# Substitutions in a minibinder against a serine hydrolase family protein

The target was a serine hydrolase family protein.

Target sequence: MKKVFIIHGWEGYPEGSWRPWLKNELEKREFKASVPAMPDTANPIMEKWVQYLAEIVGNPDKNCYFVGHSLGCITILRYLESLSKVQRIGGAVLVAGFGQDLDYEGYEGELSSFFQTSINWKKIKKHCNKFVAIHSDDDPYVPIKHNTFFKEKLGAESIIMHNMKHFSGDNGILELPIALESLLKIAN

Starting binder sequence: MTFEEIAEEIRRRAGLSPDYEFRAPEIPDKDRVPAIAVLPPDAPARQFVFNTATGELRELPPSRGI

A model of the two together, with the target as the first chain:
Amino acid sequence: MKKVFIIHGWEGYPEGSWRPWLKNELEKREFKASVPAMPDTANPIMEKWVQYLAEIVGNPDKNCYFVGHSLGCITILRYLESLSKVQRIGGAVLVAGFGQDLDYEGYEGELSSFFQTSINWKKIKKHCNKFVAIHSDDDPYVPIKHNTFFKEKLGAESIIMHNMKHFSGDNGILELPIALESLLKIAN
Amino acid sequence: MTFEEIAEEIRRRAGLSPDYEFRAPEIPDKDRVPAIAVLPPDAPARQFVFNTATGELRELPPSRGI
Repeated sequence: MKKVFIIHGWEGYPEGSWRPWLKNELEKREFKASVPAMPDTANPIMEKWVQYLAEIVGNPDKNCYFVGHSLGCITILRYLESLSKVQRIGGAVLVAGFGQDLDYEGYEGELSSFFQTSINWKKIKKHCNKFVAIHSDDDPYVPIKHNTFFKEKLGAESIIMHNMKHFSGDNGILELPIALESLLKIAN
Repeated sequence: MTFEEIAEEIRRRAGLSPDYEFRAPEIPDKDRVPAIAVLPPDAPARQFVFNTATGELRELPPSRGI
């Protein structure tokens, strides 16, 4: 049975935005889908988020897939970086993700624990070779350069959308068909 | 309960003006119905979960979701 782990971002929660919808759509298609509540979402710490994700996933294999939103994307990547050399996963869809610390107006480095050590991109790619990166060109927090960055570092398929802002519940987003389509393509 | 009835109950309890439009995805959980109230064009959306079995309404915190 194929499994999908859907990982929310900073100040996010499992019930928000398109995540319940995606879980439902995947379950209709005989996936086992999970939307874990990440620890202390207001004060995210990389080691705690990665450790918790590892506990939820257990022993991963090529039937395990991931969908991240924002900080959830780098959480997935740091999780992959932490795997033993024999472990592999099936693929990941990265929605509004960032591979470098942010710098938008008002950002005070709250997410910096995820970027204090260099990211071992080669190691990540040993564990997974199927990535899709989805961004909107009007995201007020995550500049579009992060899409190109994931294409360069991960070989990610690049998808650029318009008028989706940050793909969040505050943006009124309840469903995200492109994320479902991307996951189905990866897992097919 | 229909989604229209749920939306009107949310509007009443949360004090939302008639101008708010409600959206919900199809969700298989029979008792927990998510709803997003949107006030076009500029207001941030407000997110709720209504429990049809208990009548509880919970408003989810605003979240940029970064």

All structures and binding effects described here were predicted by computation, and none was measured.

Mutant 1. Three substitutions were made in the starting binder's second strand: A to H at position 35, I to A at 36, and L to M at 39. Together they were computed to be favorable, and this mutant became the incumbent, the best design so far. The smaller A36 still rested against target L174, H35 grazed that leucine, and M39 found no lasting partner. Binder E26 traded target N24 and K28 for a backbone hydrogen bond to E175. No single substitution could be credited.

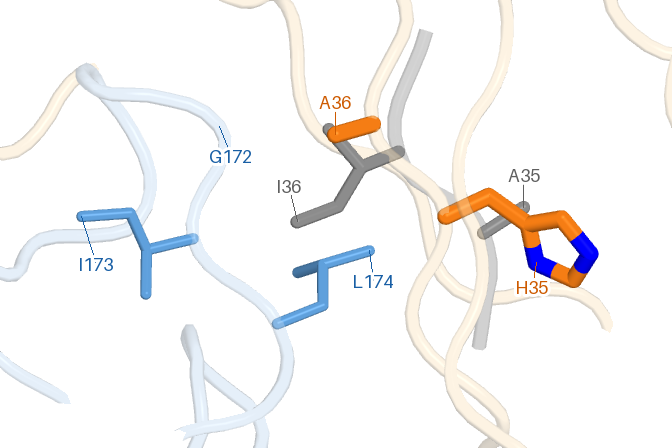
I to A at position 36 and A to H at 35 near target G172, I173 and L174, with old side chains gray, new ones orange and target residues blue. In every panel, a dashed line is a polar contact in that particular model; the description keeps to bonds found in a majority of the models.

Mutant 2. Changing Q to E at position 47, in the third strand, was predicted to improve binding and was carried forward. The glutamine had hydrogen-bonded to target D170. Glutamate bonded instead to the backbone of target S17 while staying against G169. A carboxylate accepts hydrogen bonds well from backbone amides, which may explain the gain.

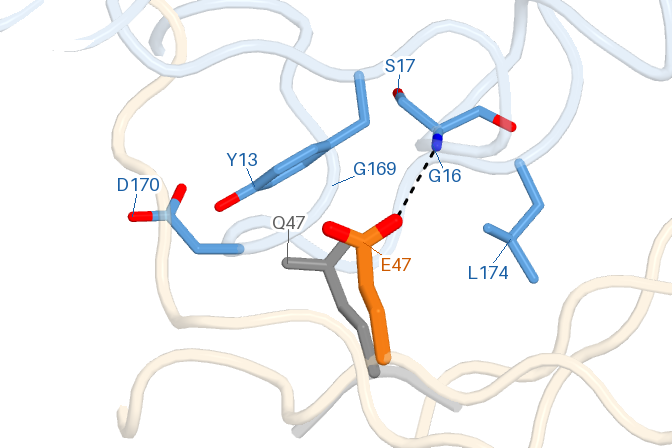
Q to E at position 47, with target S17, G169 and D170.

Mutant 3. This mutant combined four loop substitutions: I to L at position 27, A to K at 53, P to R at 62, and G to R at 65. It was less likely to bind, by the model, and was dropped. The backbone of binder G65 had hydrogen-bonded to target H69 and H166, whereas arginine lay against target E11. Glycine's small size and flexibility may have permitted those bonds, though its replacement was not tested alone.

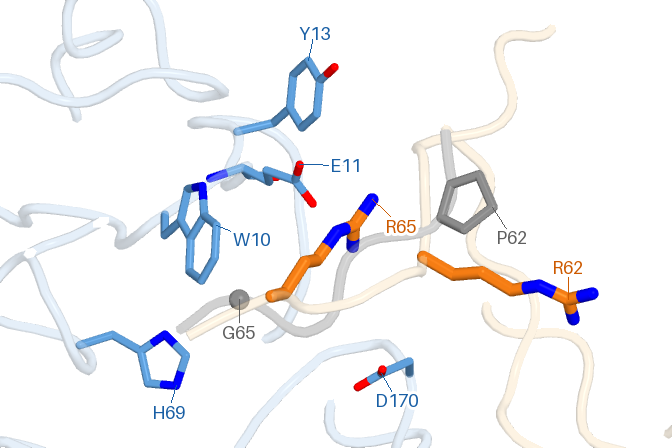
G to R at position 65 and P to R at 62, with target E11, Y13, H69 and D170.

Mutant 4. The second strand received P to V at position 34 and M to L at 39. The pair was computed to be strongly favorable and gave the new incumbent. V34 lost proline's contact with target P20, but neighboring H35 settled against target S17, P20 and L174, and L39 met target G172. Removing proline's backbone constraint may have let the strand sit better.

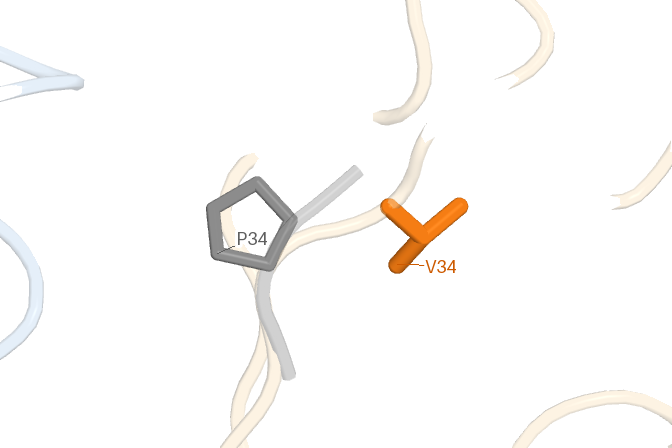
P to V at position 34, with the old binder laid onto the new pose and no target residue near enough to draw.

Mutant 5. The first two strands took R to Q at position 23, P to A at 25, A to S at 36, and A to I at 37. Predicted binding was severely impaired, so the incumbent stayed. Binder R23 had hydrogen-bonded to the backbone of target G172, P25 had lain against target W21, L174 and E175, and A37 against target L174. The mutant could not be placed reliably, leaving the cause unresolved.

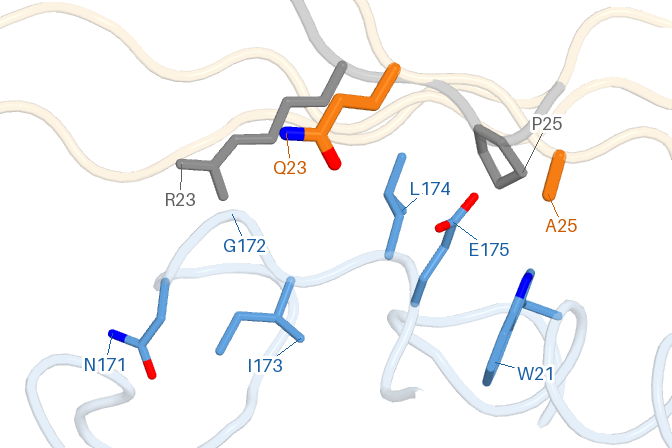
R to Q at position 23 and P to A at 25, with target W21, G172, L174 and E175.

Mutant 6. On its own, L to M at position 39 was computed to be about neutral, and leucine was retained. Both side chains touched target G172. Because this undid half of mutant 4 at no clear cost, it pointed to the valine at position 34 as the source of that earlier gain.

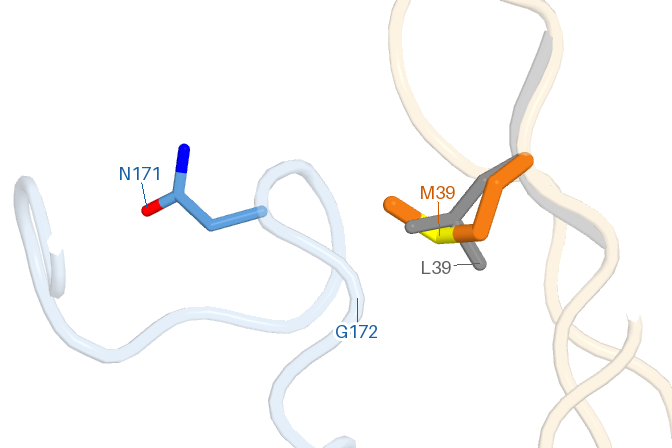
L to M at position 39, with target N171 and G172.

Mutant 7. A to G at position 24, in the first strand, was paired with P to R at loop position 62. The combination was computed to be highly unfavorable and was discarded. R62 formed a salt bridge with target D170, which proline had only brushed, but binder R23 lost target G172 and binder P25 lost target L174. Adding glycine and removing proline can each loosen a backbone, which may have outweighed the new charge pair.

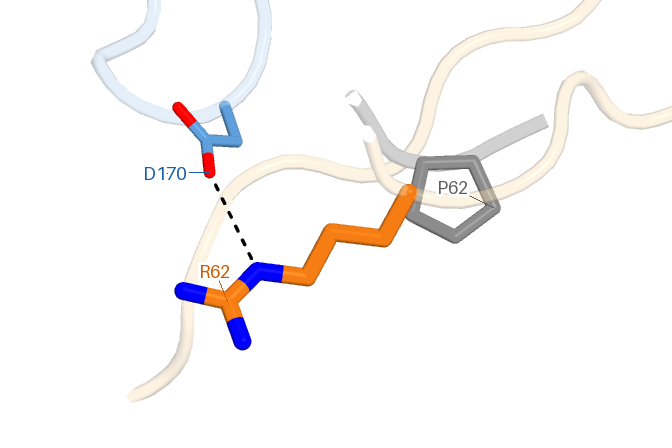
P to R at position 62, with target D170.

Mutant 8. With A to W at position 37, the design was far less likely to bind, by the model, and the incumbent stood. Alanine had sat directly against target L174, and the mutant yielded no dependable bound arrangement. The bulky indole probably had no room between the second strand and the target.

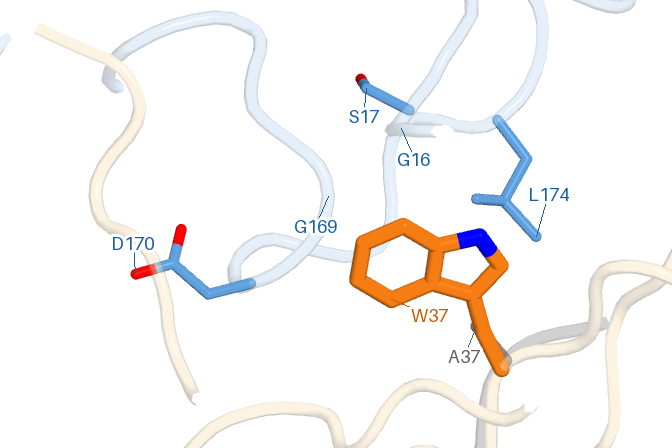
A to W at position 37, with target S17, G169, D170 and L174.

Mutant 9. The substitutions were H to S at position 35, A to I at 37, P to I at 44, and L to K at 60. They were predicted to impair binding greatly and were not kept. In the incumbent, strand residues H35 and A37 shared target L174, while loop residue P44 met target D170 and L60 met target Y13 and E15. No trustworthy complex emerged. Crowding at position 37 was again plausible, but was not isolated.

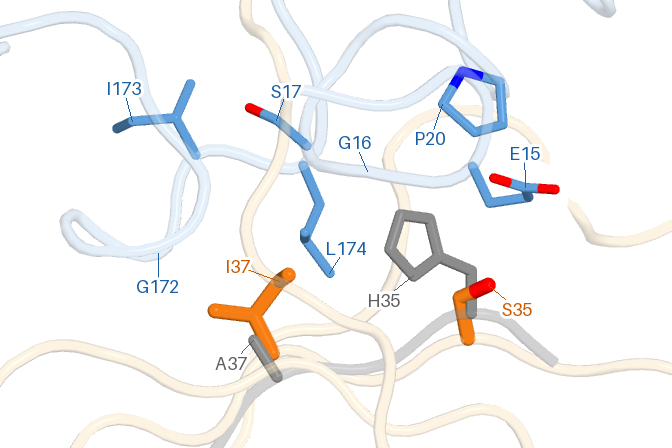
H to S at position 35 and A to I at 37, laid onto the earlier design's pose, with target S17, P20 and L174.

Mutant 10. A lone loop substitution, P to K at position 40, was computed to be unfavorable and was set aside. Neither residue held a steady target contact, although binder S63 lost its backbone-to-backbone hydrogen bond with target D170. Direct contacts did not explain the result; proline may have helped shape the loop.

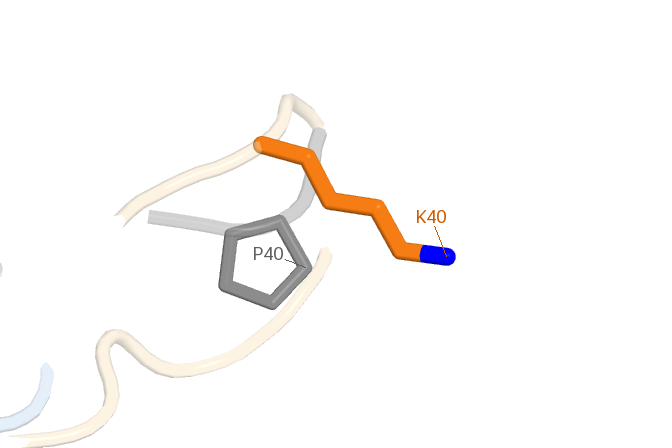
P to K at position 40, with no target residue near enough to draw.

Mutant 11. This mutant carried E to A at position 8, P to R at 25, E to Q at 47, and S to D at 63. It was more likely to bind, by the model, and became the incumbent. In the binder's terminal loop, D63 gave up serine's bond to the target E11 backbone but gained a salt bridge with target R19 and hydrogen bonds to S168 and G169. R25 kept target W21, left L174 and E175, and hydrogen-bonded to N24. Q47 bonded to target Y13 as well as S17, while A8, in the helix, made no steady contact. The new polar pairings plausibly helped, but their shares could not be separated.

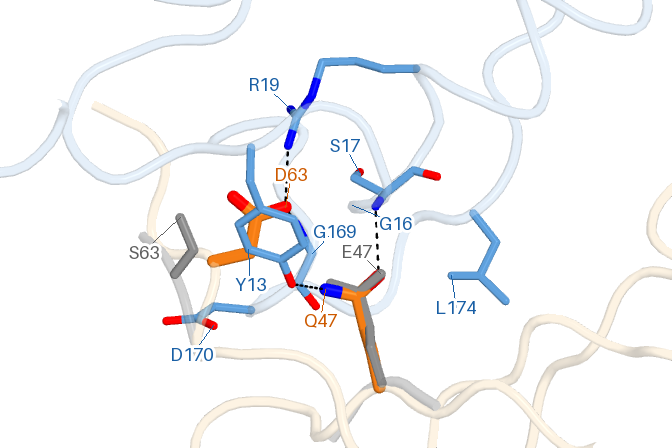
S to D at position 63 and E to Q at 47, with target Y13, S17, R19, G169 and D170.

Mutant 12. Combining A to M at position 37, L to Y at 39, and L to V at 60 was predicted to impair binding sharply, and the incumbent remained. The original residues had touched target L174, G172 and Y13, respectively. Like every mutant that had enlarged position 37, this one could not be positioned with confidence, although its other substitutions may have contributed.

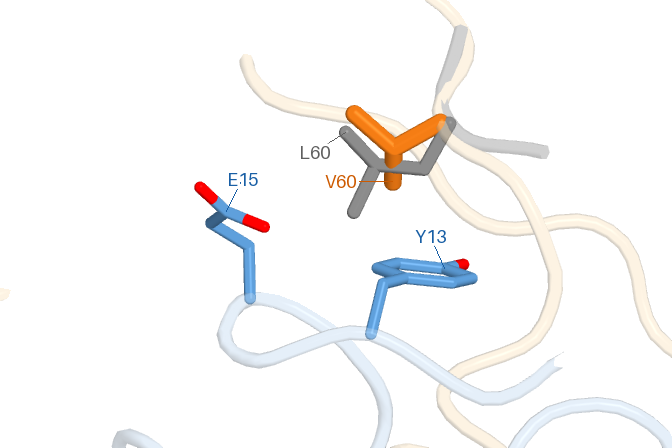
L to V at position 60, laid onto the earlier design's pose, with target Y13 and E15.

Mutant 13. In the first strand, R to L at position 25 was computed to be unfavorable, so arginine stayed. Leucine lay against target W21, L174 and E175 but could not reproduce the hydrogen bond to target N24. Arginine's long stem and polar tip apparently suited this site better than broader nonpolar contact did.

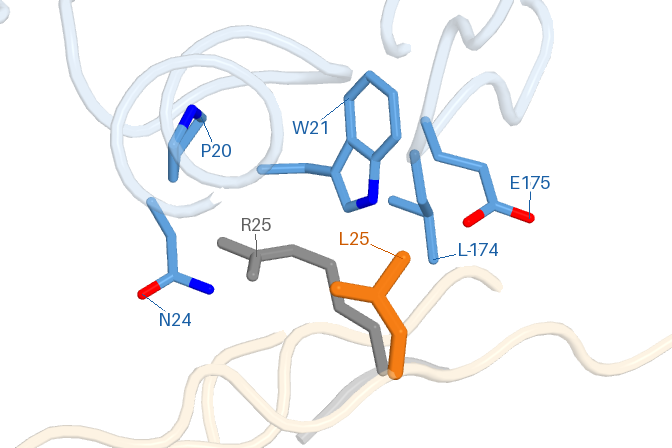
R to L at position 25, with target W21, N24, L174 and E175.

Mutant 14. At the binder's C terminus, I to Y at position 66 was predicted to impair binding and was rejected. Tyrosine preserved the backbone hydrogen bonds to target W10, S70 and L71 but lost contact with Y104. Binder R64 also lost its contact with target Y141 and its bond to D170, suggesting that the larger ring shifted the tail.

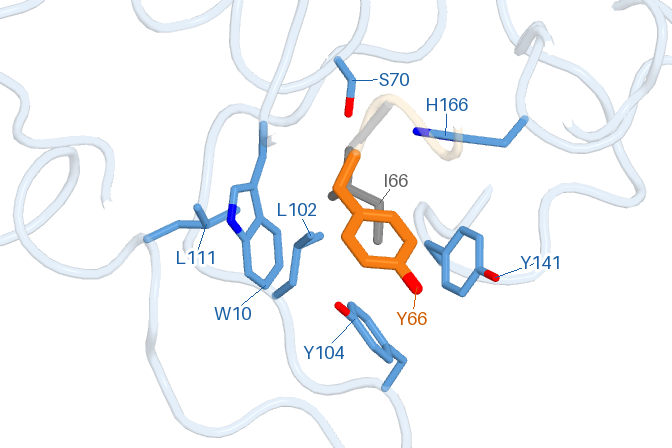
I to Y at position 66, with target W10, S70, Y104 and Y141.

Mutant 15. R to F at position 25 came with D to S at 63. The result was less likely to bind, by the model, and was not adopted. Phenylalanine spread over target P20, W21, L174 and E175 without bonding to N24. Serine regained the target E11 backbone but lacked the salt bridge to R19. Either loss could have mattered.

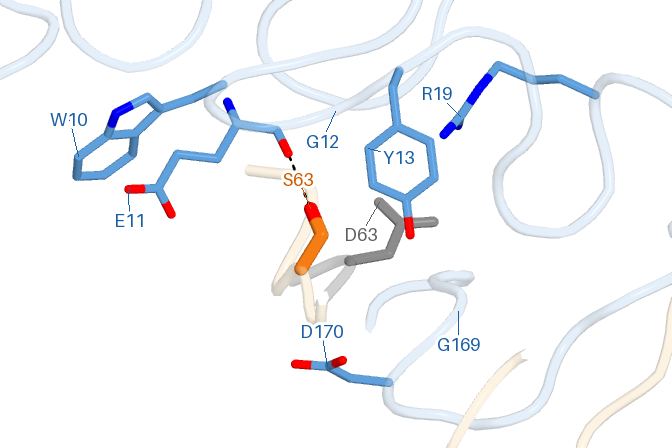
D to S at position 63, with target E11, Y13, R19, G169 and D170.

The best design overall was mutant 11, which had a confidently modelled interface and was predicted to bind far better than the start. It carried E to A at position 8, P to R at 25, P to V at 34, A to H at 35, I to A at 36, and S to D at 63.

Final binder sequence: MTFEEIAAEIRRRAGLSPDYEFRAREIPDKDRVVHAAVLPPDAPARQFVFNTATGELRELPPDRGI

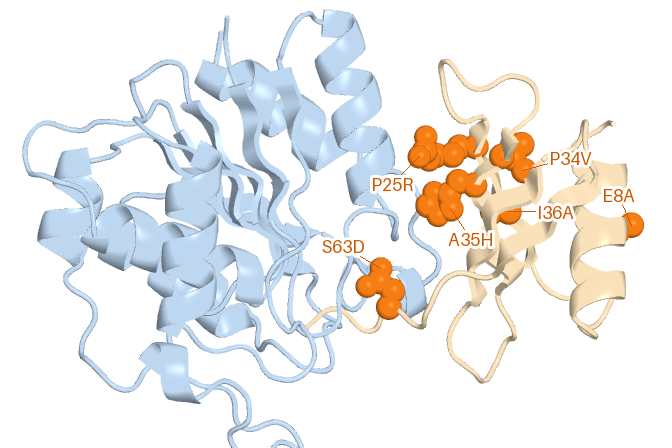
The final complex, with the target pale blue, the binder pale orange and side chains that differ from the start as orange spheres.

The predictions favored a binder whose tail made extensive backbone hydrogen bonds to the target. The preferred tail had an acidic residue at 63 facing target R19, arginine at 64 pairing with target E11, glycine at 65 beside target H69 and H166, and isoleucine rather than tyrosine at 66 among target W10, Y104 and Y141. Support for the choices at 63 and 65 came only from combined substitutions, and 64 was never varied.

Along the binder's strands, the predictions favored a long hydrogen-bond donor at 25 for target W21 and N24, valine over proline at 34, and a small residue at 37 against target L174. Position 39 accepted leucine or methionine. At 47, a polar side chain reached target S17: glutamate was favored when tested alone, though the best design carried glutamine. They argued against enlarging 37, making 25 purely hydrophobic, or exchanging the proline at 40 for lysine, and, less certainly, against arginine at 62.